# Fitting an antibody Fv to the UPF0178 protein DCR13_04170

We started with an antibody Fv, a heavy and a light variable domain, modelled against the UPF0178 protein DCR13_04170 from Gammaproteobacteria.

The target: MIIWVDADACPKPIKAILIRNAQKRHIDTYFIANHSVSLPPSTFLKKYQVAQGFDMADNAILQRLQAGDILVSQDIPLAAEAITIGAQVITPRGERYTEDNIAMALSQRNAMTALRDLGVVTGGVKAFSQIDSKRFADNLTLLFNQHQL

The starting design: VH: DVQLQESGPSLVKPSQTLSLTCSVTGDLKFLGIWSWIRKFPGNRLEYMGYVTSLGLIYYNPSLKSRISITRDTSKNQYYLDLNSVTTEDTATYYCANLQNDYWGQGTLVTVSA VL: DIVLTQSPATLSVTPGNSVSLSCRASQSVDDDLHWYQQKSHESPRLLIKYATTLESGIPSRFSGSGSGTDFTLSINSVETEDFGMYFCQQNINFPTTFGGGTKLEIK

Predicted complex (target, then binder):
């Protein structure tokens, strides 16, 4: 099992949680970004810097992702692809995407994008908070328990 | 289990479009990415691109102006079109799901006048 | 693109002897290097993933080592079924690239 992190939009608290769990549990964890990612020295922490460009990080993740891996990403279209591969998806805010809920998540995302393009909804998301960090940590632990880690 | 089979013409004339079909049978659960790879005379392998079962496509930049990869999920078929071929496109063409190490048998396509 | 250089191009060996095949990358690929075997008239088969991890069903006489730019595939006590082509592949940067291959043949 490998953890793949879409690091271009990964909050610092989530990065810290991932770093601690990779070292504690001895899980290979790859941070994929179009910028340099600062990581402590560890054989379990790896980074790949991709070229800047639309979908470059997504392509890098999809080409490596295998069934049973974990994807950390907020990109709902990428999550849908990951689920067809048999990976498990958790967002930086701690939401799990599965076969059962991904179609609804895509539909809601597409509806919100259309409303924003029309100017009906002004585009702010809630600020990232300690509640988000706790939910992520708790749900990540549940994923590890399902794999008996 | 899972079987992949390439089909299409074995001879294509220069400047024409090379068109191949990958037919997939068996248990396709978790097989979401379908790649095309070719092997040139002299054993050089080149990754050409992929299509996902959901329709996401990515092409090797060296081929981007000439390549098209499409799918028909109702038939479990994946298609390669390579435009404006030259003799340098002579190769054995494979379809594959690399994540699970599934490969077709390969089909030799010769580009010759 | 990342260039993978395999050496030697051809390696002749008597069955029962051990061999090592080399793959060198033009830039670091960390551990994202994989080894394939291709026998005559067959499709490629994955042997080693992430430089050192033996794929399920592959005989333990195969092993991989290295990281960064220099990698080795080792075959202890070569068997007649092992003759064919061997390719390394990097997947750290798209497009994925392959080495030029090493032909393992009977001496």
């Amino acid at each position: 099992m490998i953890i793949w992190v879409d690091a271009d939009a990964c909050p610092k608290p989530i990065k810290a949680i991932l770093i601690r769990n990779a070292q504690k549990r001895h899980i290979d964890t790859y941070f994929i970004a179009n910028h340099s990612v600062s990581l402590p020295p560890s054989t379990f922490l790896k980074k790949y810097q991709v070229a800047q460009g639309f979908d470059m990080a997504d392509n890098a993740i999809l080409q490596r992702l295998q069934a049973g891996d974990i994807l950390v990403s907020q990109d709902i279209p990428l999550a849908a692809e990951a689920i067809t591969i048999g990976a498990q998806v958790i967002t930086p805010r701690g939401e799990r995407y599965t076969e059962d809920n991904i179609a609804m998540a895509l539909s809601q995302r597409n509806a919100m994008t259309a409303l924003r393009d029309l100017g009906v909804v002004t585009g702010g998301v809630k600020a990232f908070s300690q509640i988000d960090s706790k939910r992520f940590a708790d749900n990540l632990t549940l994923l590890f328990n399902q794999h008996q880690l | 289990d899972v079987q992949l089979q390439e089909s299409g013409p074995s001879l294509v004339k220069p400047s024409q479009t090379l068109s191949l079909t990958c037919s997939v049978t068996g248990d396709l659960k978790f097989l979401g990415i379908w790649s095309w790879i070719r092997k040139f005379p002299g054993n050089r392998l080149e990754y050409m691109g992929y299509v996902t079962s959901l329709g996401l496509i990515y092409y090797n930049p060296s081929l981007k102006s000439r390549i098209s990869i499409t799918r028909d999920t109702s038939k479990n078929q994946y298609y390669l079109d390579l435009n404006s071929v030259t003799t340098e496109d002579t190769a054995t063409y494979y379809c594959a799901n690399l994540q699970n190490d599934y490969w077709g048998q390969g089909t030799l396509v010769t580009v010759s006048a | 693109d990342i260039v993978l250089t395999q050496s030697p191009a051809t390696l002749s060996v008597t069955p029962g002897n051990s061999v090592s095949l080399s793959c060198r990358a033009s830039q670091s690929v960390d551990d994202d290097l994989h080894w394939y075997q291709q026998k005559s008239h067959e499709s490629p088969r994955l042997l080693i993933k992430y430089a050192t991890t033996l794929e399920s069903g592959i005989p333990s006489r195969f092993s991989g080592s290295g990281s960064g730019t220099d990698f080795t595939l080792s075959i202890n006590s070569v068997e007649t079924e092992d003759f064919g082509m061997y390719f390394c592949q990097q997947n750290i940067n798209f497009p994925t690239t392959f080495g030029g291959g090493t032909k393992l043949e009977i001496k």

Every structure and binding change here was computed, and none was checked by experiment. Numbering runs sequentially along each chain. I'll call antibody residues heavy or light; all others belong to the target.

The heavy chain lay across two target helices, with heavy F30 on I85 and G86, and heavy L54 on A80, E81 and T84. The light chain covered the neighbouring strands around Y48, while light D31 and light D32 formed salt bridges with K46 and R64. Each mutant was compared with the working design, the best so far.

## Heavy Y58N

Per the model, heavy Y58N probably left affinity about the same. The tyrosine had packed on target N59, and the asparagine hydrogen-bonded to it instead, apparently an even trade. We kept the tyrosine.

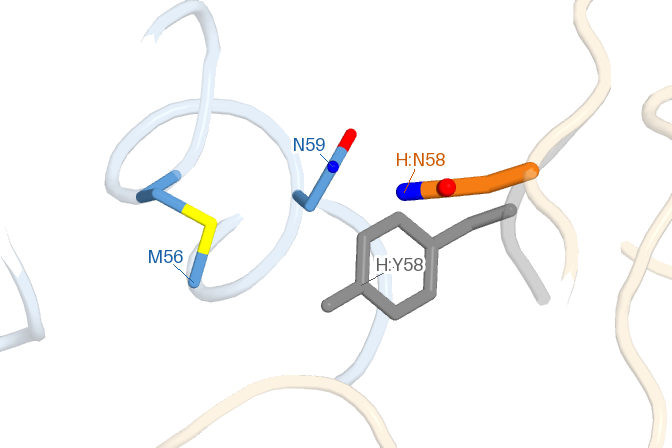
Heavy Y58N near target M56 and N59, with the old side chain gray, the new one orange and target residues blue. These views use one predicted model apiece and draw its polar contacts as dashes; the description keeps to bonds found in a majority of the models.

## Heavy L56Y and Q99P, light D30E and K49Y

These four mutations were predicted to be strongly unfavorable for binding. The mutant could not be placed reliably, so I have no new contacts to show you. Heavy Q99 had hydrogen-bonded to target Q63 and Q66, and proline, which cannot donate hydrogen bonds, is one suspect.

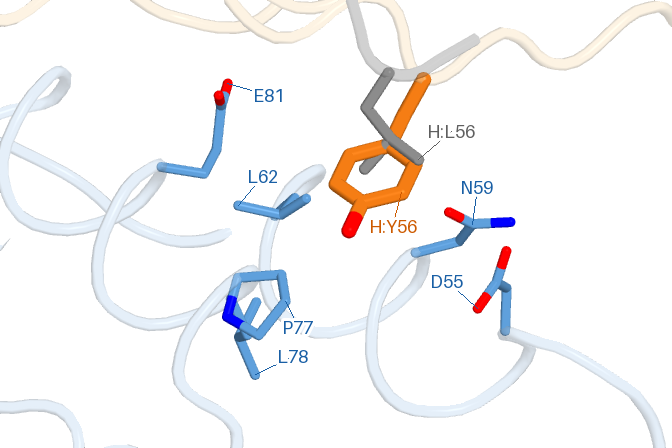
Heavy L56Y near target D55, L62 and E81.

## Heavy L31F and L54I, light I92V and N93D

With this set in the sequence, expected affinity was far lower. Again, no convincing pose emerged. Heavy L54 and light I92 had both packed against the target, and reshaping them may have spoiled the fit, but we cannot single out a cause.

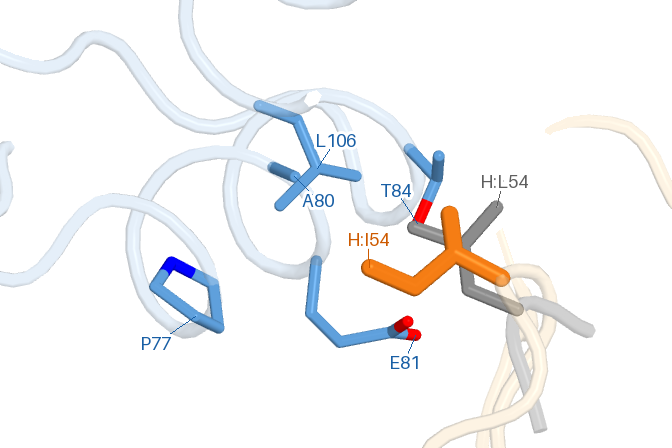
Heavy L54I near target A80, E81 and T84.

## Heavy L54E and Q99N, light D30N and T96N

The model suggested that this combination sharply lowered affinity. The pose was uncertain. Glutamate at heavy 54 would put a negative charge beside target E81, where leucine had packed, so repulsion is plausible, though untested on its own.

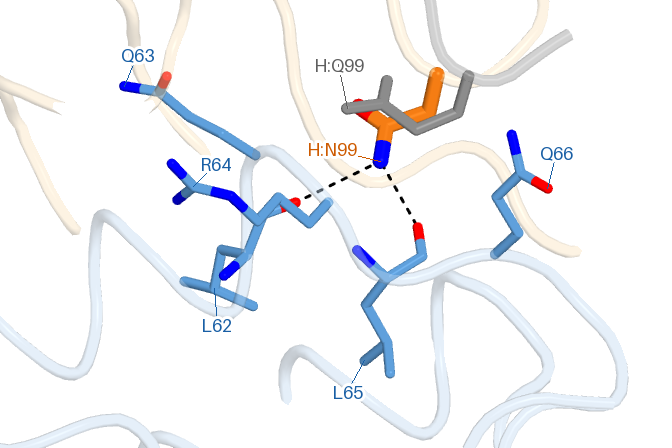
Heavy Q99N near target L62, Q63 and Q66.

## Heavy F30V

Heavy F30V was computed to be highly unfavorable for binding. This mutation alone left the complex without a dependable pose. The phenylalanine had covered target I85 and G86, and valine was probably too short to replace it. So far, the starting design still stood.

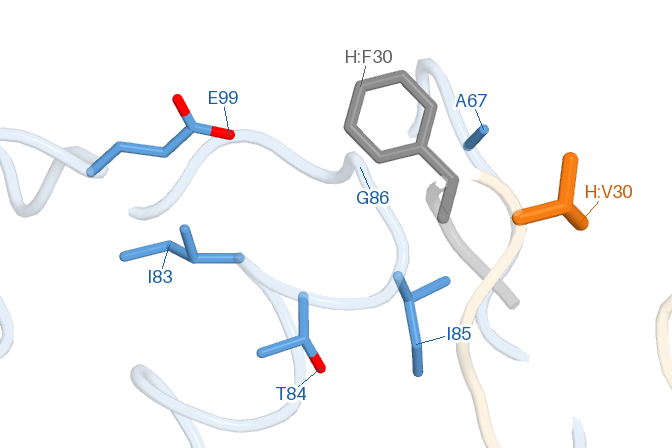
Heavy F30V near target A67, I85 and G86.

## Heavy L56R

Once heavy L56R was in, predicted affinity was higher. Leucine had packed on target E81; arginine formed salt bridges with D55 and D58 and packed on L62. A long, positive side chain seemed to suit this acidic patch, and the mutant became our working design.

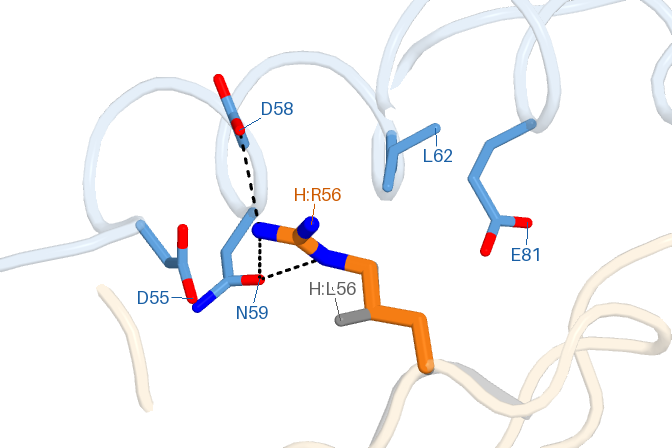
Heavy L56R near target D55, D58, L62 and E81.

## Light I92L

According to the model, light I92L hardly altered affinity. Both isomers packed on target Y48 and made a backbone hydrogen bond to R64. Isoleucine stayed.

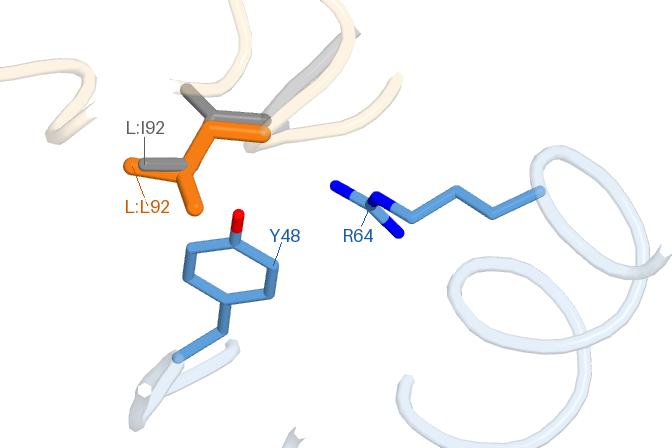
Light I92L near target Y48 and R64.

## Heavy R56N, light N91W

This pair was predicted to be neutral for binding. Heavy 56 exchanged its salt bridges for a hydrogen bond to target E81, while the tryptophan added packing on Q63 and R64. Gains may have offset losses, and we adopted neither mutation.

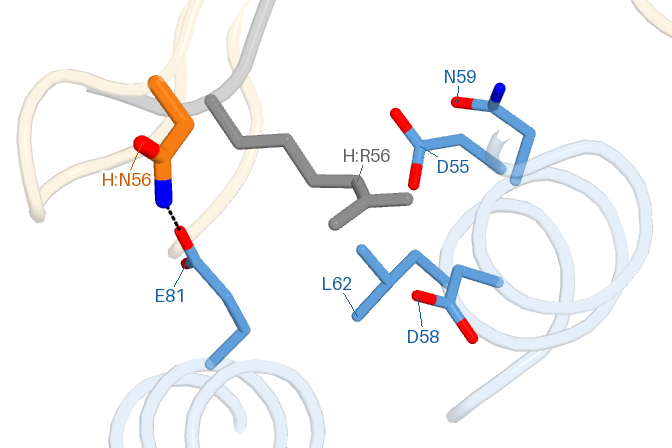
Heavy R56N near target D55, D58 and E81.

## Heavy L54Y, light N91H, N93T and F94S

With these four in place, expected affinity was essentially unchanged. Heavy Y54 kept the leucine's contacts and reached target L106, but light S94 gave up most of the phenylalanine's packing on Q63. The other two changed little, and none was carried forward.

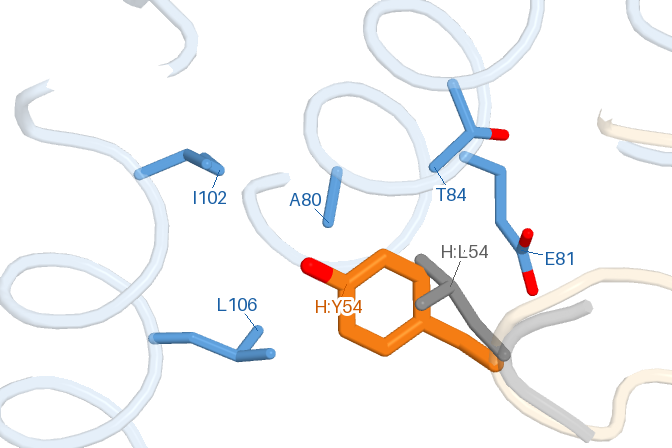
Heavy L54Y near target A80, E81, T84 and L106.

## Light N93V

In the model, light N93V made little difference to affinity. The asparagine had only grazed target Q49 and R64, and valine just brushed R64, so little seemed at stake. We left it out.

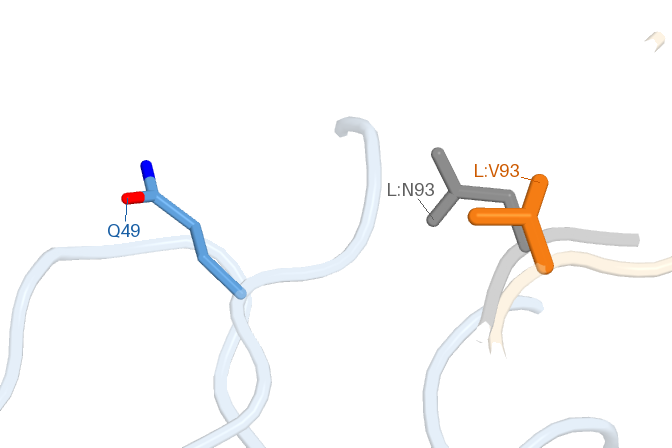
Light N93V near target Q49.

## Heavy L54D and Y58R, light D32S and N93F

This group was predicted to be very unfavorable for binding. No trustworthy pose came back. Serine could not keep light D32's salt bridge with target R64, and heavy 54 again brought an acid toward E81. Either could have contributed, and we dropped the group.

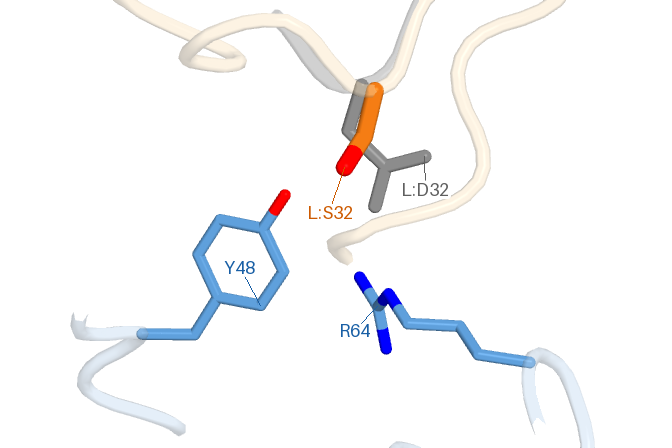
Light D32S near target Y48 and R64, with the mutant laid onto the earlier design's pose.

## Heavy Q99N, light T96L

Once these two were in, computed affinity rose. Heavy Q99 had been bonding to the backbone of target L62 and to Q66; asparagine kept those bonds and added the backbone of L65. Light 96, previously without a steady contact, now packed on Q63. Either could explain the gain, and both joined the working design. Notice that heavy Q99N had appeared earlier in a mutant that fared badly, so its companions mattered.

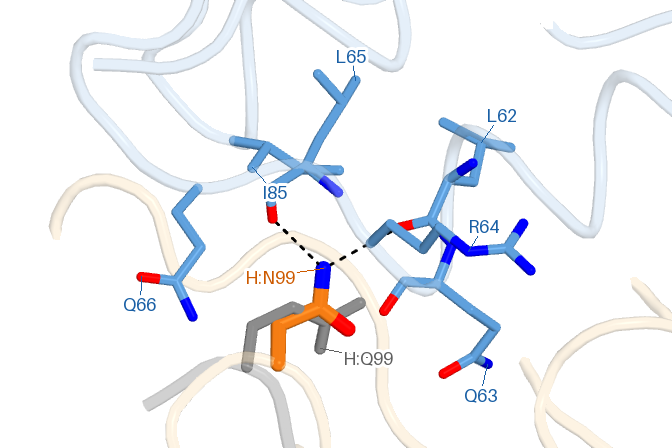
Heavy Q99N near target L62, Q63, L65 and Q66.

## Heavy G32D and T52R

Per the model, this pair probably cut affinity severely. Where glycine had scarcely touched the target, aspartate placed a negative charge close to E81. The arginine packed on L62 and E81 but lost the threonine's hydrogen bond to E81. Repulsion and crowding may both have hurt, and we kept neither mutation.

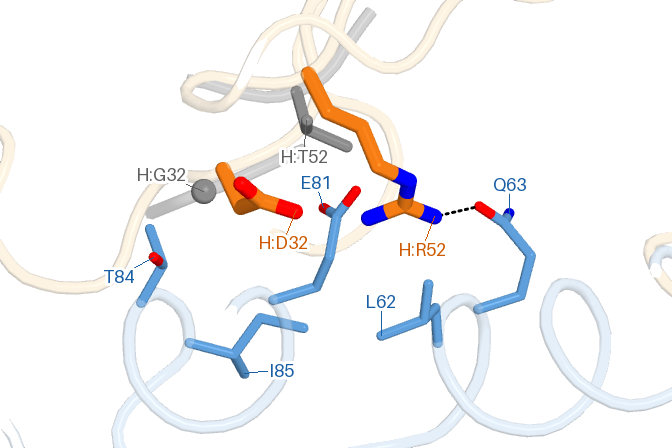
Heavy T52R and G32D near target L62, E81, T84 and I85.

## Heavy G32A and N99R, light N93S and F94D

These mutations were computed to be deeply unfavorable for binding. Yet heavy A32 packed on target T84, heavy R99 still bonded to the target backbone, and light D94 gained a salt bridge with R64. Against that, light 94 stopped packing on N59 and Q63, and light 93 lost its recently gained hold on A51 and M56. The contacts don't fully explain so large a drop. We set this mutant aside.

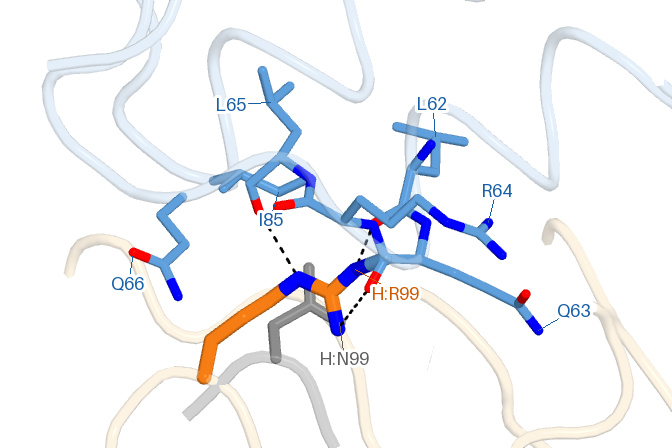
Heavy N99R near target L62, Q63, L65 and Q66.

## Heavy I33L, light D30S, H34N and N91G

With these four added, predicted affinity went up. Heavy L33 packed on target L62 and Q63, which isoleucine had by then only skimmed. Light S30 kept the packing on Y48 and added a hydrogen bond to the K47 backbone. Light N34 bonded to R64, where histidine had made no steady contact, and light 91 shifted its backbone bond from R64 to Q63. All four entered the working design.

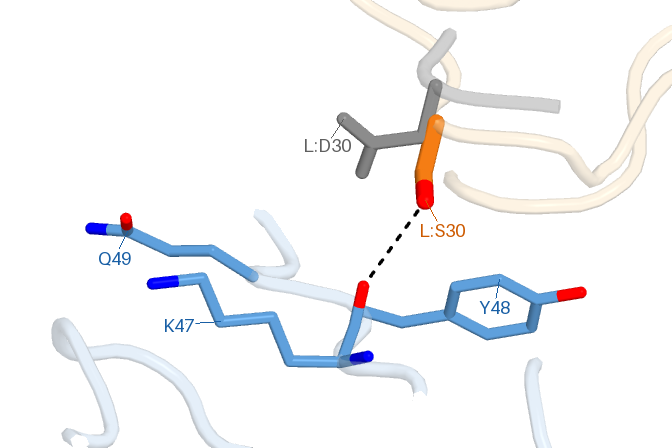
Light D30S near target K47, Y48 and Q49.

## Light S30D and N34H

The model indicated that reversing these two lowered affinity. Their hydrogen bonds to target K47 and R64 disappeared, and some contacts elsewhere loosened. So the serine and asparagine seemed to help as a pair, though we could not divide the credit, and we retained them.

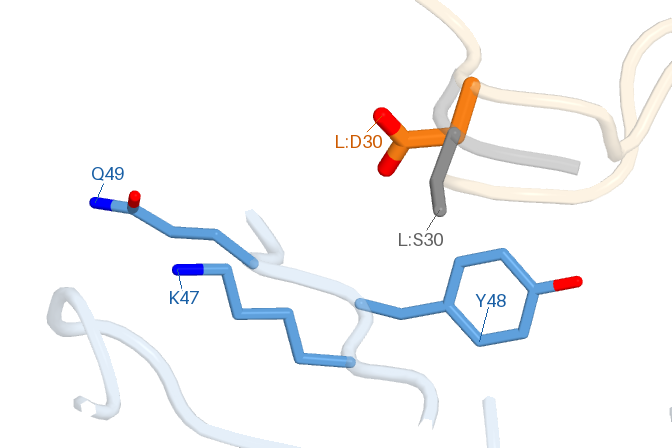
Light S30D near target K47, Y48 and Q49.

## Heavy Y58H

Heavy Y58H was predicted to be roughly neutral for binding. The tyrosine was now only grazing target N59, whereas histidine packed on it and hydrogen-bonded to D55. Other contacts were reshuffled, perhaps cancelling any benefit, and tyrosine stayed.

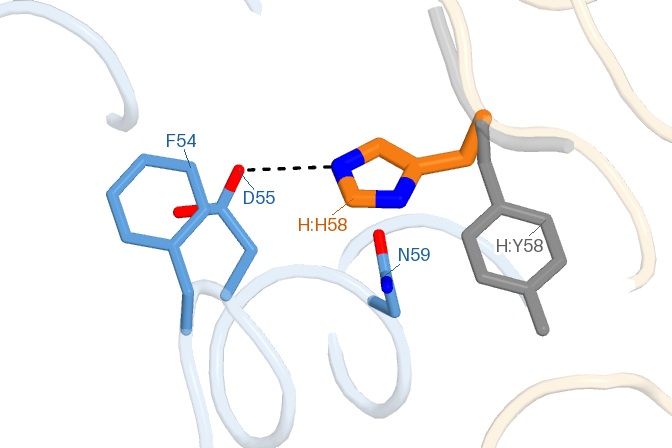
Heavy Y58H near target D55 and N59.

## Where we ended up

The best design carried heavy I33L, L56R and Q99N with light D30S, H34N, N91G and T96L. It had a confidently modelled interface and was predicted to bind far better than the start.

Its sequence: VH: DVQLQESGPSLVKPSQTLSLTCSVTGDLKFLGLWSWIRKFPGNRLEYMGYVTSLGRIYYNPSLKSRISITRDTSKNQYYLDLNSVTTEDTATYYCANLNNDYWGQGTLVTVSA VL: DIVLTQSPATLSVTPGNSVSLSCRASQSVSDDLNWYQQKSHESPRLLIKYATTLESGIPSRFSGSGSGTDFTLSINSVETEDFGMYFCQQGINFPLTFGGGTKLEIK

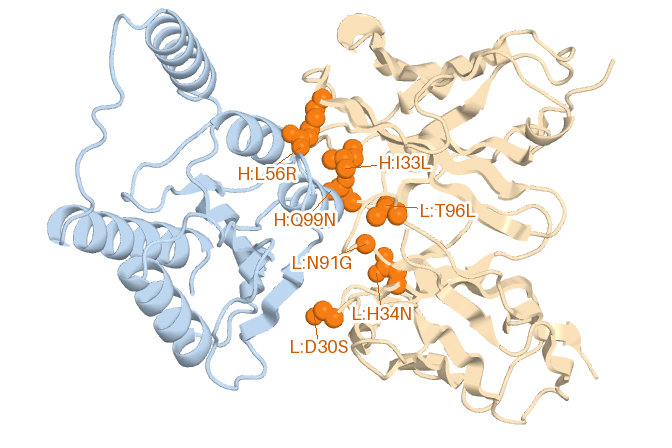
The final complex, with the target pale blue, the antibody pale orange and side chains that differ from the start as orange spheres.

So what does this target want? The predictions favored a large hydrophobic side chain at heavy 30 over I85 and G86, and arginine at heavy 56 beside D55 and D58. Around Q63, the preferred design packed leucines at heavy 33 and light 96 and phenylalanine at light 94, while asparagine at heavy 99 bonded to the target backbone. It had small polar residues at light 30 and 34, and kept acids at light 31 and 32 facing K46 and R64, though several of these choices were never tested alone.

Heavy 58 and light 92 tolerated the single substitutions we tried. The predictions argued most directly against shrinking heavy 30 to valine. More tentatively, since these came with other mutations, they argued against acids at heavy 32 or 54 near E81, a bulky replacement for heavy T52, and removing the charge at light 32.